Shaping a minibinder against Aquisalinus glutathione S-transferase

The target was glutathione S-transferase from Aquisalinus: MSVIFYDFPSAPSPRRARIILREKAIDHEARVVDMMQNDQMGEQFRAINPDCTVPALQLEDGAVLNDNWGIALWAEAVAPEPALLGKTASEKGQVGSWAARIDFQGTISFAEAFRNSHRNFKNRALPGPENYDQIPELAERGFAKLAVFMSRLDEHLDGRDFIAIDSFSIADIWALTTIDACRWIKAGPTPENHPNIIRWHETVSARKSTHL

The starting design was a minibinder of 93 residues: SEEIKNFAQTFMYLVDMSPEVEQEDSDDPNDYSGVDYDAFMADPYVQRLLEDMLGDRYEKFKKLFKEWVEGGLLKSKKDLKKLLDEFAKRLSQ

Predicted complex (target, then binder):
Amino acid sequence: MSVIFYDFPSAPSPRRARIILREKAIDHEARVVDMMQNDQMGEQFRAINPDCTVPALQLEDGAVLNDNWGIALWAEAVAPEPALLGKTASEKGQVGSWAARIDFQGTISFAEAFRNSHRNFKNRALPGPENYDQIPELAERGFAKLAVFMSRLDEHLDGRDFIAIDSFSIADIWALTTIDACRWIKAGPTPENHPNIIRWHETVSARKSTHL
Amino acid sequence: SEEIKNFAQTFMYLVDMSPEVEQEDSDDPNDYSGVDYDAFMADPYVQRLLEDMLGDRYEKFKKLFKEWVEGGLLKSKKDLKKLLDEFAKRLSQ
């Protein structure tokens, strides 16, 4: 049985898994879950992933990984090269620390800004099977936190080609997907204020694995 | 083709989740009648993404999209789907 990758090509979260699978040349069968039709909420997909989210990766033994961290850990174990989690203990610590920081300071801030403001997320302020009302103040704080995130990341990238270590890692993947989502909602970096992010983005987005 | 189906799904999602749709004053999620499509297509991120997905077919899509915008033909999600079906049809001709 092959590995099955449940995907939605337009969404930021499954893009992380797709980049990992492509970078490592891991064989898989891709299946699209049409989130515009709410197929992630349907009975068939709930039987695979009760959290109603993508990405989801069904392994050969039937286990389902429905989280990008779990997918990254699995992928590094089955295809160690190219390393995306760092090679040394120090590198693994730096990559993990930066990936967590990007999620807590960037990705969650983006989700708060986007899902609490966009009309399509009325009562859908959080992904998953439960409905939650939008909270406008979380959107306001989300946009404010994104401005701080962009400024601090830009400062960090001064003199660096990659975010966590001297090579491309999941820290870059996490940041790329978050930053592209932010640009999509007009909250992304600008050349005037974030020249180092713009330079970094040009480098990492040139990789074929990152193309949609 | 699968490539064109993936493009169509991506394009509909990009429009549906855009700030241009967010700025629409209708509460009906299917109503696009006030959407500023020129602003949407002028966004450099959108342009880069469409170029990457469509390659040498991007200019053909831009022309078709502009025709429908100028003709007032994109007032709903259904209209957008019809545009994408027409694009797929023209590629097969």

The site combined the target's nonpolar Phe8, Met36, Phe114, Phe121, Trp184 and Leu212 with polar and charged neighbours, including Ser10, Asp180, Arg183 and the loop around Arg119. The binder met it with its first and third helices and the loop between them. All structures and binding outcomes here came from prediction rather than measurement. Below, mutated residues belong to the binder, and the partners they touched belong to the target.

1. The first step put glutamate in place of Leu14 and lysine in place of Met17. Both old residues lay against Trp184, and Met17 also touched Phe114 and Phe121. Predicted affinity was much higher, and this became the running best. Glu14 formed a salt bridge with Arg183 and hydrogen bonds to Ser10 and Trp184, while Lys17 kept the methionine's contacts. The new polar bonds probably drove the gain, although the mutations were not tested separately.

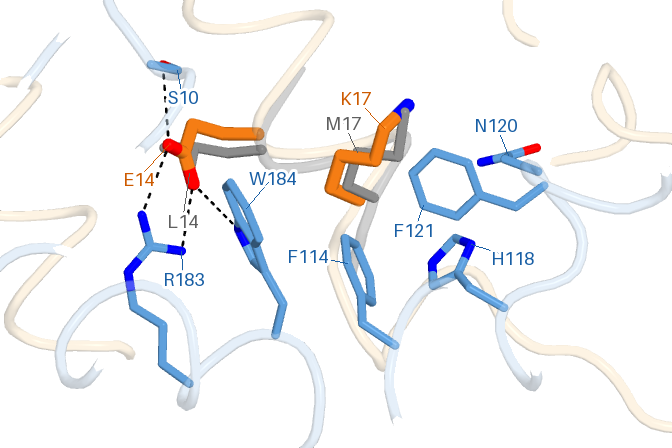
Glu14 and Lys17 near target Ser10, Phe114, Arg183 and Trp184, with old side chains gray, new ones orange and target residues blue. Each close-up shows one of several predicted models, with close polar atoms joined by dashes; the text counts only contacts that most of the models share.

2. Arginine went in place of Glu20, glutamine in place of Arg48 and phenylalanine in place of Leu49. Glu20 had only grazed Lys186, and Arg48 had grazed Ser205, while Leu49 rested on Leu212. The set was expected to help and was carried forward. Gln48 reached His211 and Phe49 stayed on Leu212, perhaps seating the third helix better. Arg20 lay against the similarly charged Arg119, which did not readily explain a gain.

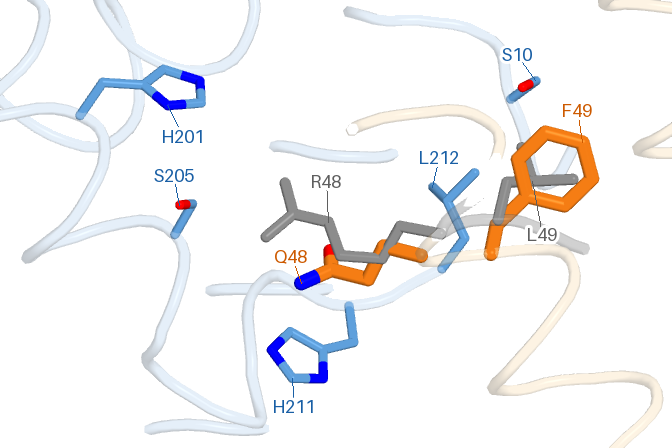
Gln48 and Phe49 with target Ser205, His211 and Leu212.

3. This step tried aspartate in place of Glu14, valine in place of Asp16 and alanine in place of Pro29. Glu14 had bonded to Arg183 and Trp184, Asp16 had hydrogen-bonded to Asn120, and Pro29 had touched that same asparagine. The variant greatly underperformed in silico and was dropped. It could not be placed reliably on the target, so broken polar bonds were only a possible cause.

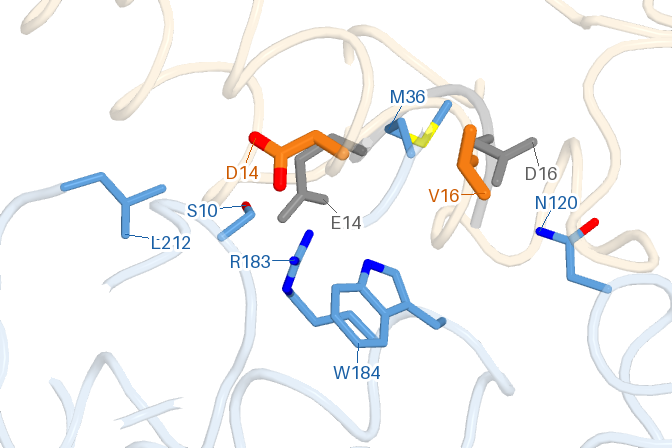
Asp14 and Val16 overlaid on the earlier pose, with target Asn120, Arg183 and Trp184.

4. Next came leucine in place of Glu14, methionine in place of Lys17 and glutamate in place of Arg20. Glu14 had engaged Arg183 and Trp184, Lys17 the aromatic cluster of Phe114, Phe121 and Trp184, and Arg20 had touched Arg119. Predicted affinity was much lower, so the step 2 design stayed. Met17 still met both phenylalanines and Glu20 paired with Lys186, but Leu14 merely leaned on Trp184. Losing the polar bonds at position 14 seemed the likeliest cost.

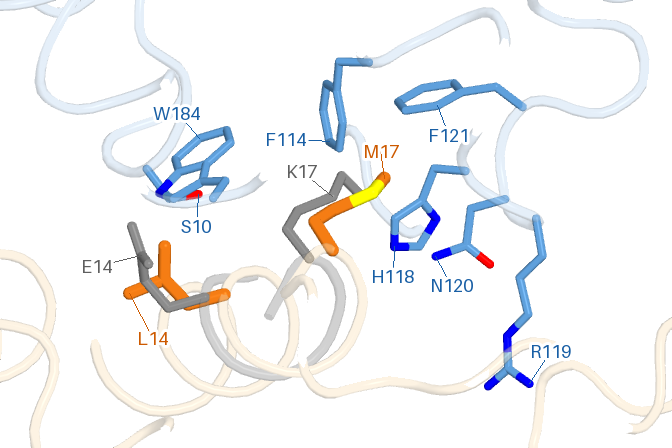
Leu14 and Met17 with target Ser10, Phe114, Phe121 and Trp184.

5. The mutations were serine in place of Val15, tyrosine in place of Asp16 and histidine in place of Tyr45. Val15 had brushed Arg119, Asp16 had contacted Met36, Arg119 and Asn120, and Tyr45 had lain across Asp180, Arg183 and Leu212. Together they were expected to hurt badly and were discarded. No dependable model of the complex emerged, leaving the cause open.

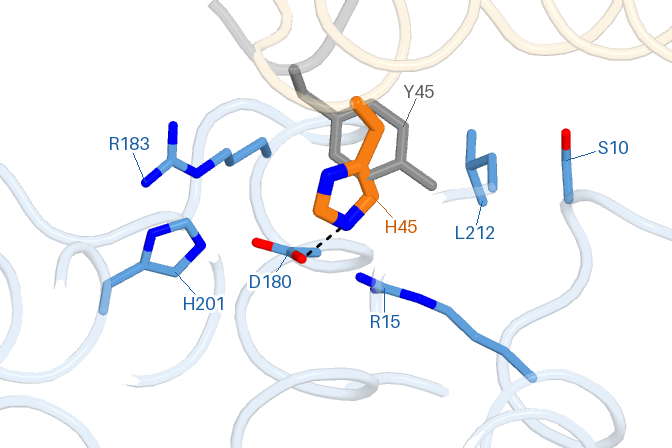
His45 with target Asp180, Arg183 and Leu212.

6. Tyrosine was tried in place of Arg20, glutamate in place of Tyr45 and arginine in place of Gln48. The old residues had touched Arg119, the patch around Asp180 and His211, respectively. In silico the variant underperformed the running best by a wide margin. Tyr20 found Lys186, but Glu45 kept only Arg183 and Arg48 had no lasting partner. The third helix had plausibly lost much of its support.

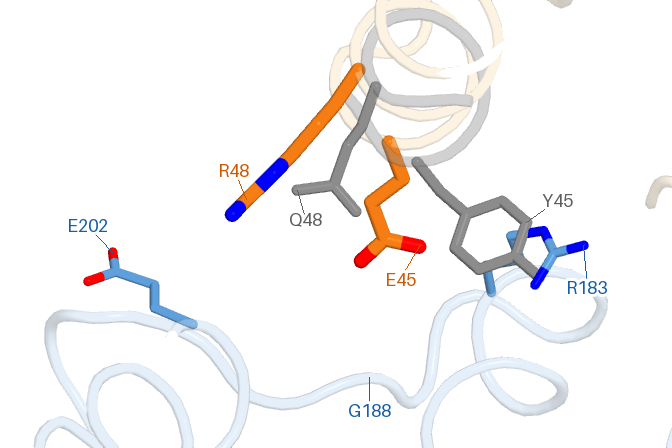
Glu45 and Arg48 with target Arg183, Gly188 and Glu202, the old binder overlaid on the new pose.

7. This step put asparagine in place of Glu14, glutamine in place of Asp16 and aspartate in place of Tyr45. Glu14 and Tyr45 had both engaged Arg183, and Asp16 had bonded to Asn120. The result was a far lower predicted affinity, and nothing was kept. The binder's position was too uncertain to read contacts, though neutral asparagine could not have reproduced the salt bridge.

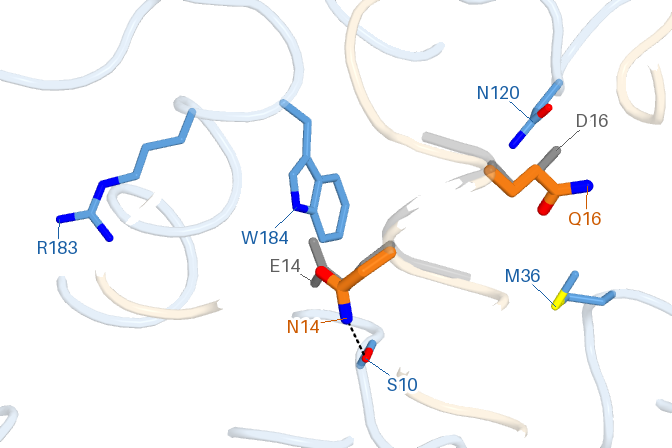
Asn14 and Gln16 with target Met36, Asn120, Arg183 and Trp184.

8. Tryptophan in place of Tyr45 came with tyrosine in place of Lys81. Tyr45 had spanned Asp180, Arg183 and Leu212, whereas Lys81 had scarcely reached Gln37. The pair was expected to hurt considerably and was set aside. Tyr81 gained a hydrogen bond to Gln37, but Trp45 retained only Arg183. The larger ring may have fitted poorly, suggesting that aromatic character alone was not enough.

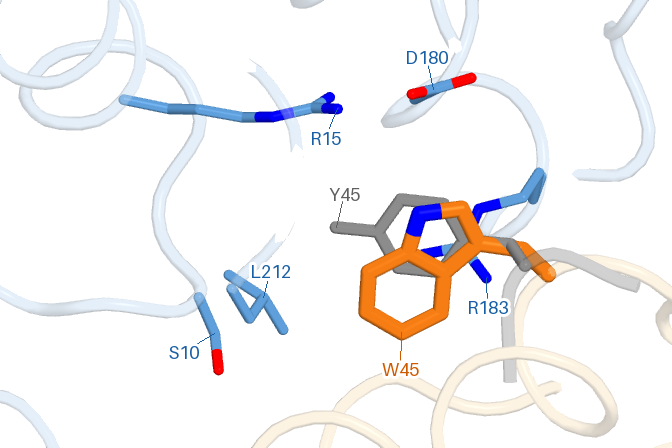
Trp45 with target Arg15, Asp180, Arg183 and Leu212.

9. Glutamine went in place of Thr10, methionine in place of Lys17 and alanine in place of Tyr58. Thr10 had only skimmed the target's Pro9, Ser10 and Leu212, Lys17 had occupied the aromatic cluster, and Tyr58 had no consistent partner. Predicted affinity was higher, making this the running best. Gln10 reached Phe8 and Pro9 and hydrogen-bonded to the side chain and backbone of target Ser10, while the binder's Gln9 bonded to Asp34. Met17 kept the aromatic contacts. Glutamine's longer reach and an uncharged chain among the rings could both have contributed.

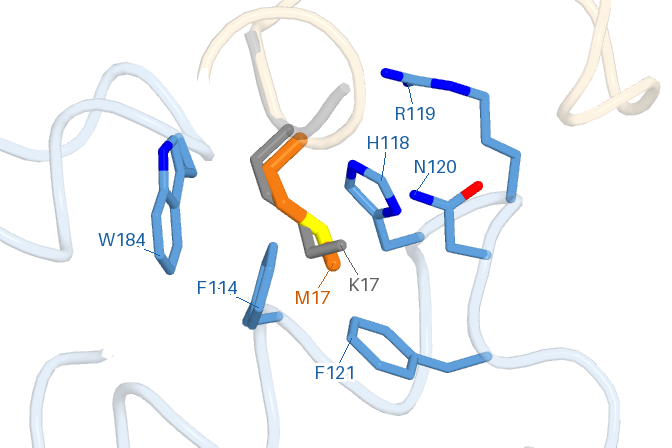
Met17 with target Phe114, His118, Phe121 and Trp184.

10. The next variant had tyrosine in place of Ser18, aspartate in place of Arg20 and glutamine in place of Tyr45. Ser18 and Arg20 had contacted Arg119, and Tyr45 now rested on Arg15, Asp180 and Arg183. It underperformed heavily in silico, so the step 9 design stayed. Tyr18 made only glancing contacts, Asp20 held none steadily, and Gln45 kept just Arg183. Loosening both the loop and the third helix probably accounted for the drop.

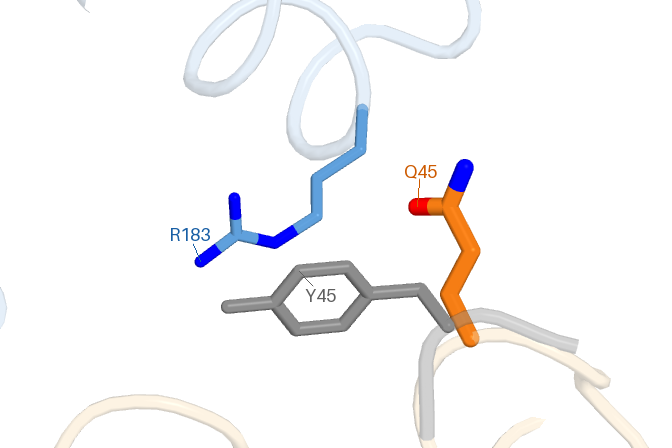
Gln45 with target Arg183, the old binder overlaid on the new pose.

11. Histidine in place of Arg20 was paired with glutamate in place of Tyr45, changing the residues that lay on Arg119 and the Asp180 patch. Predicted affinity was far lower, and both were rejected. No trustworthy arrangement was obtained, but exchanging a ring for an acid near Asp180 may have cost packing and added repulsion.

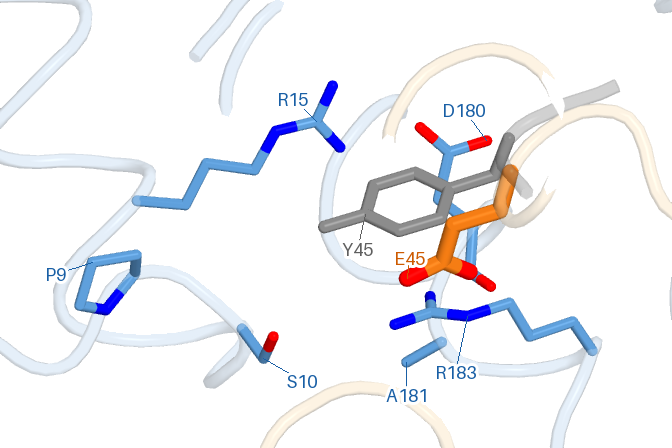
Glu45 overlaid on the earlier pose, with target Arg15, Asp180 and Arg183.

12. This step introduced aspartate in place of Glu14, phenylalanine in place of Asp16 and proline in place of Phe49. Glu14 had bonded to Ser10, Arg183 and Trp184, Asp16 had bonded to Arg119 and Asn120, and Phe49 had covered Leu212. These mutations were expected to hurt greatly and were not kept. Asp14 held Arg183 and Trp184 but lost Ser10, Phe16 touched Asn120 without hydrogen bonding to it, and Pro49 left Leu212. Proline, lacking a backbone amide hydrogen, may also have disturbed its helix.

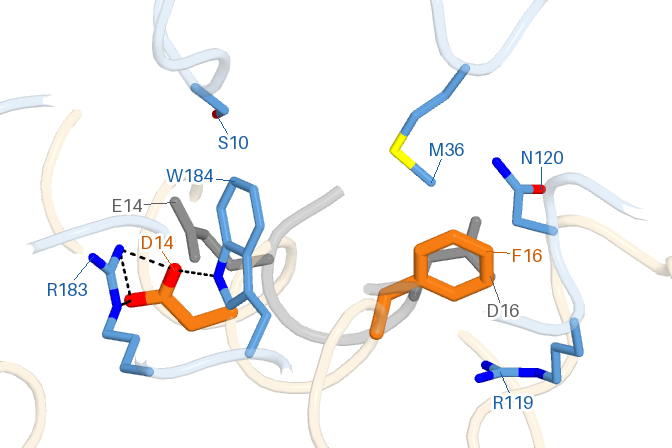
Asp14 and Phe16 with target Ser10, Met36, Asn120 and Arg183.

13. Tyrosine went in place of Gln10 and histidine in place of Gln48. Gln10 had engaged the target's Phe8, Pro9 and Ser10, and Gln48 had met His211. With much lower predicted affinity, the variant was dropped. Tyr10 lay against Pro9 and Leu212 without bonding to Ser10, and His48 shifted to Ser205. The ring's packing apparently could not replace the amide's hydrogen bonds, though position 48 may have shared the blame.

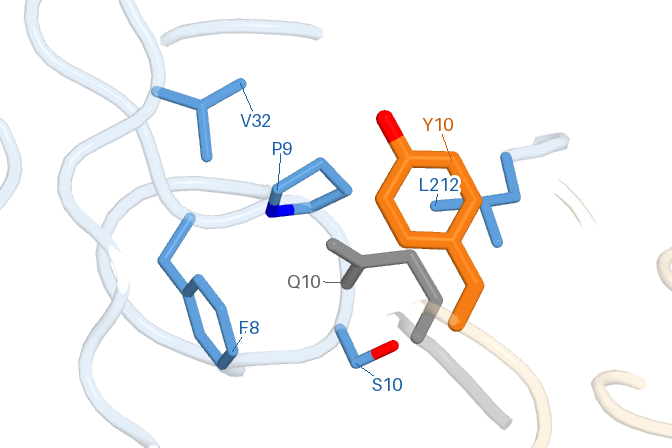
Tyr10 with target Phe8, Pro9, Ser10 and Leu212.

14. The mutations were valine in place of Asp43, aspartate in place of Tyr45 and asparagine in place of Lys77. The old residues had touched Arg183, the Asp180 patch and Met36, respectively. This variant underperformed in silico and was left behind. Val43 kept Arg183, Asn77 hardly reached Met36, and Asp45 sat near Asp180, where repulsion was likely. New hydrogen bonds from Asp45 to His201 and from the binder's Asp52 to His211 may have softened the loss.

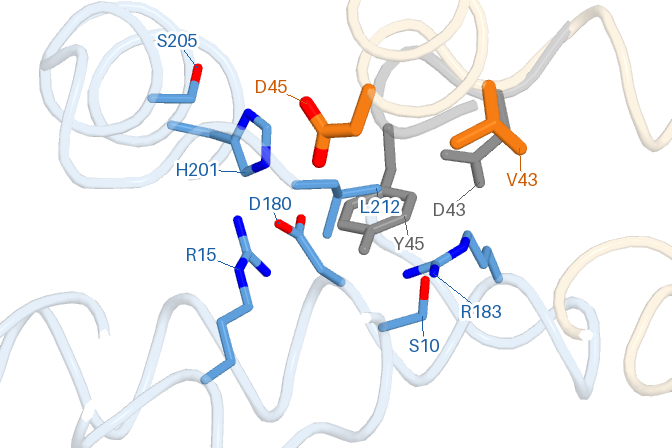
Val43 and Asp45 with target Asp180, Arg183 and His201.

15. Serine in place of Tyr13 came with leucine in place of Met53. Tyr13 had nestled among Phe8, Ser10, Met36 and Trp184, and Met53 had touched Leu212. The pair was expected to hurt severely and was discarded. The modelled complex was unreliable, but removing so central a ring seemed a likelier cause than the conservative exchange at position 53.

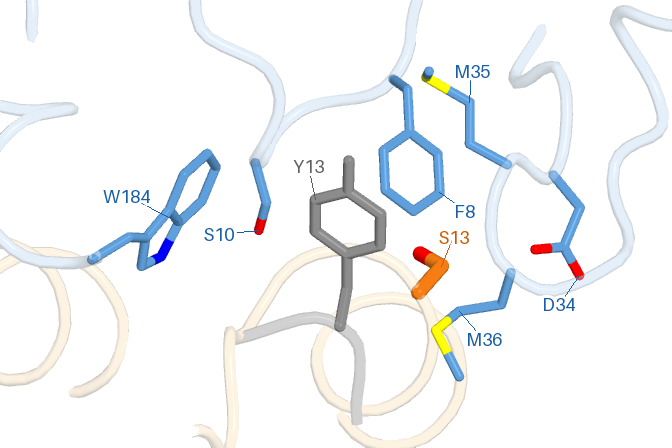
Ser13 overlaid on the earlier pose, with target Phe8, Ser10, Met36 and Trp184.

16. Asparagine went in place of Gln9, glutamate in place of Met17 and aspartate in place of Tyr45. Gln9 had contacted Phe8 and Asp34, Met17 the aromatic cluster, and Tyr45 the Asp180 patch. Predicted affinity was much lower, and the running best stood. Without a credible placement, the reason remained conjecture. Glutamate might have pressed its charge against rings that had tolerated lysine's longer hydrocarbon stem.

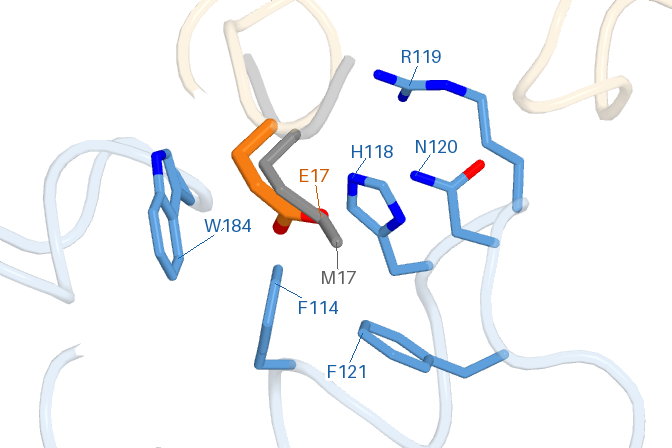
Glu17 overlaid on the earlier pose, with target Phe114, Phe121 and Trp184.

The best design overall came from step 9, with much higher predicted affinity than the start: SEEIKNFAQQFMYEVDMSPRVEQEDSDDPNDYSGVDYDAFMADPYVQQFLEDMLGDRAEKFKKLFKEWVEGGLLKSKKDLKKLLDEFAKRLSQ

It carried Gln10, Glu14, Arg20, Gln48, Phe49 and Ala58, while position 17 had returned to methionine.

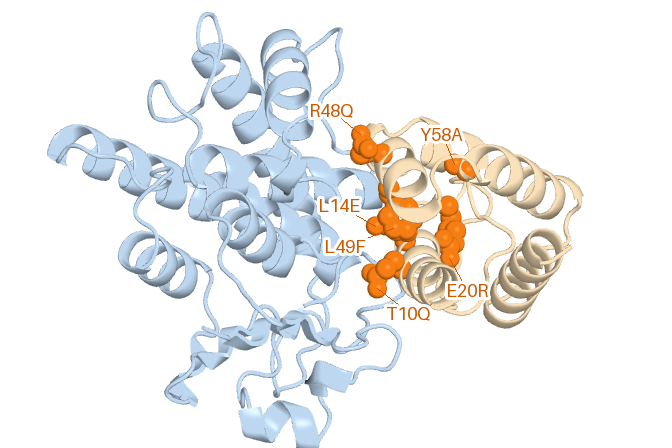
The final complex, with the target pale blue, the binder pale orange and side chains that differ from the start as orange spheres.

Because mutations always came in groups, preferences at single positions remained inferences. On the binder's first helix, the predictions favored glutamine at 10 to bond with target Ser10, glutamate at 14 to link Ser10, Arg183 and Trp184, and aspartate at 16 to meet Asn120. These polar residues surrounded the binder's Tyr13 ring, next to a long, flexible chain at 17, methionine or lysine, against the aromatic cluster. On the third helix, they favored tyrosine at 45 across Asp180 and Arg183, glutamine at 48 beside His211, and nonpolar residues at 49 and 53 on Leu212. They argued against shortening or neutralizing Glu14, shrinking Tyr13, replacing Asp16, or placing an acid at 17 or proline at 49, and every variant that gave up Tyr45 had lower predicted affinity.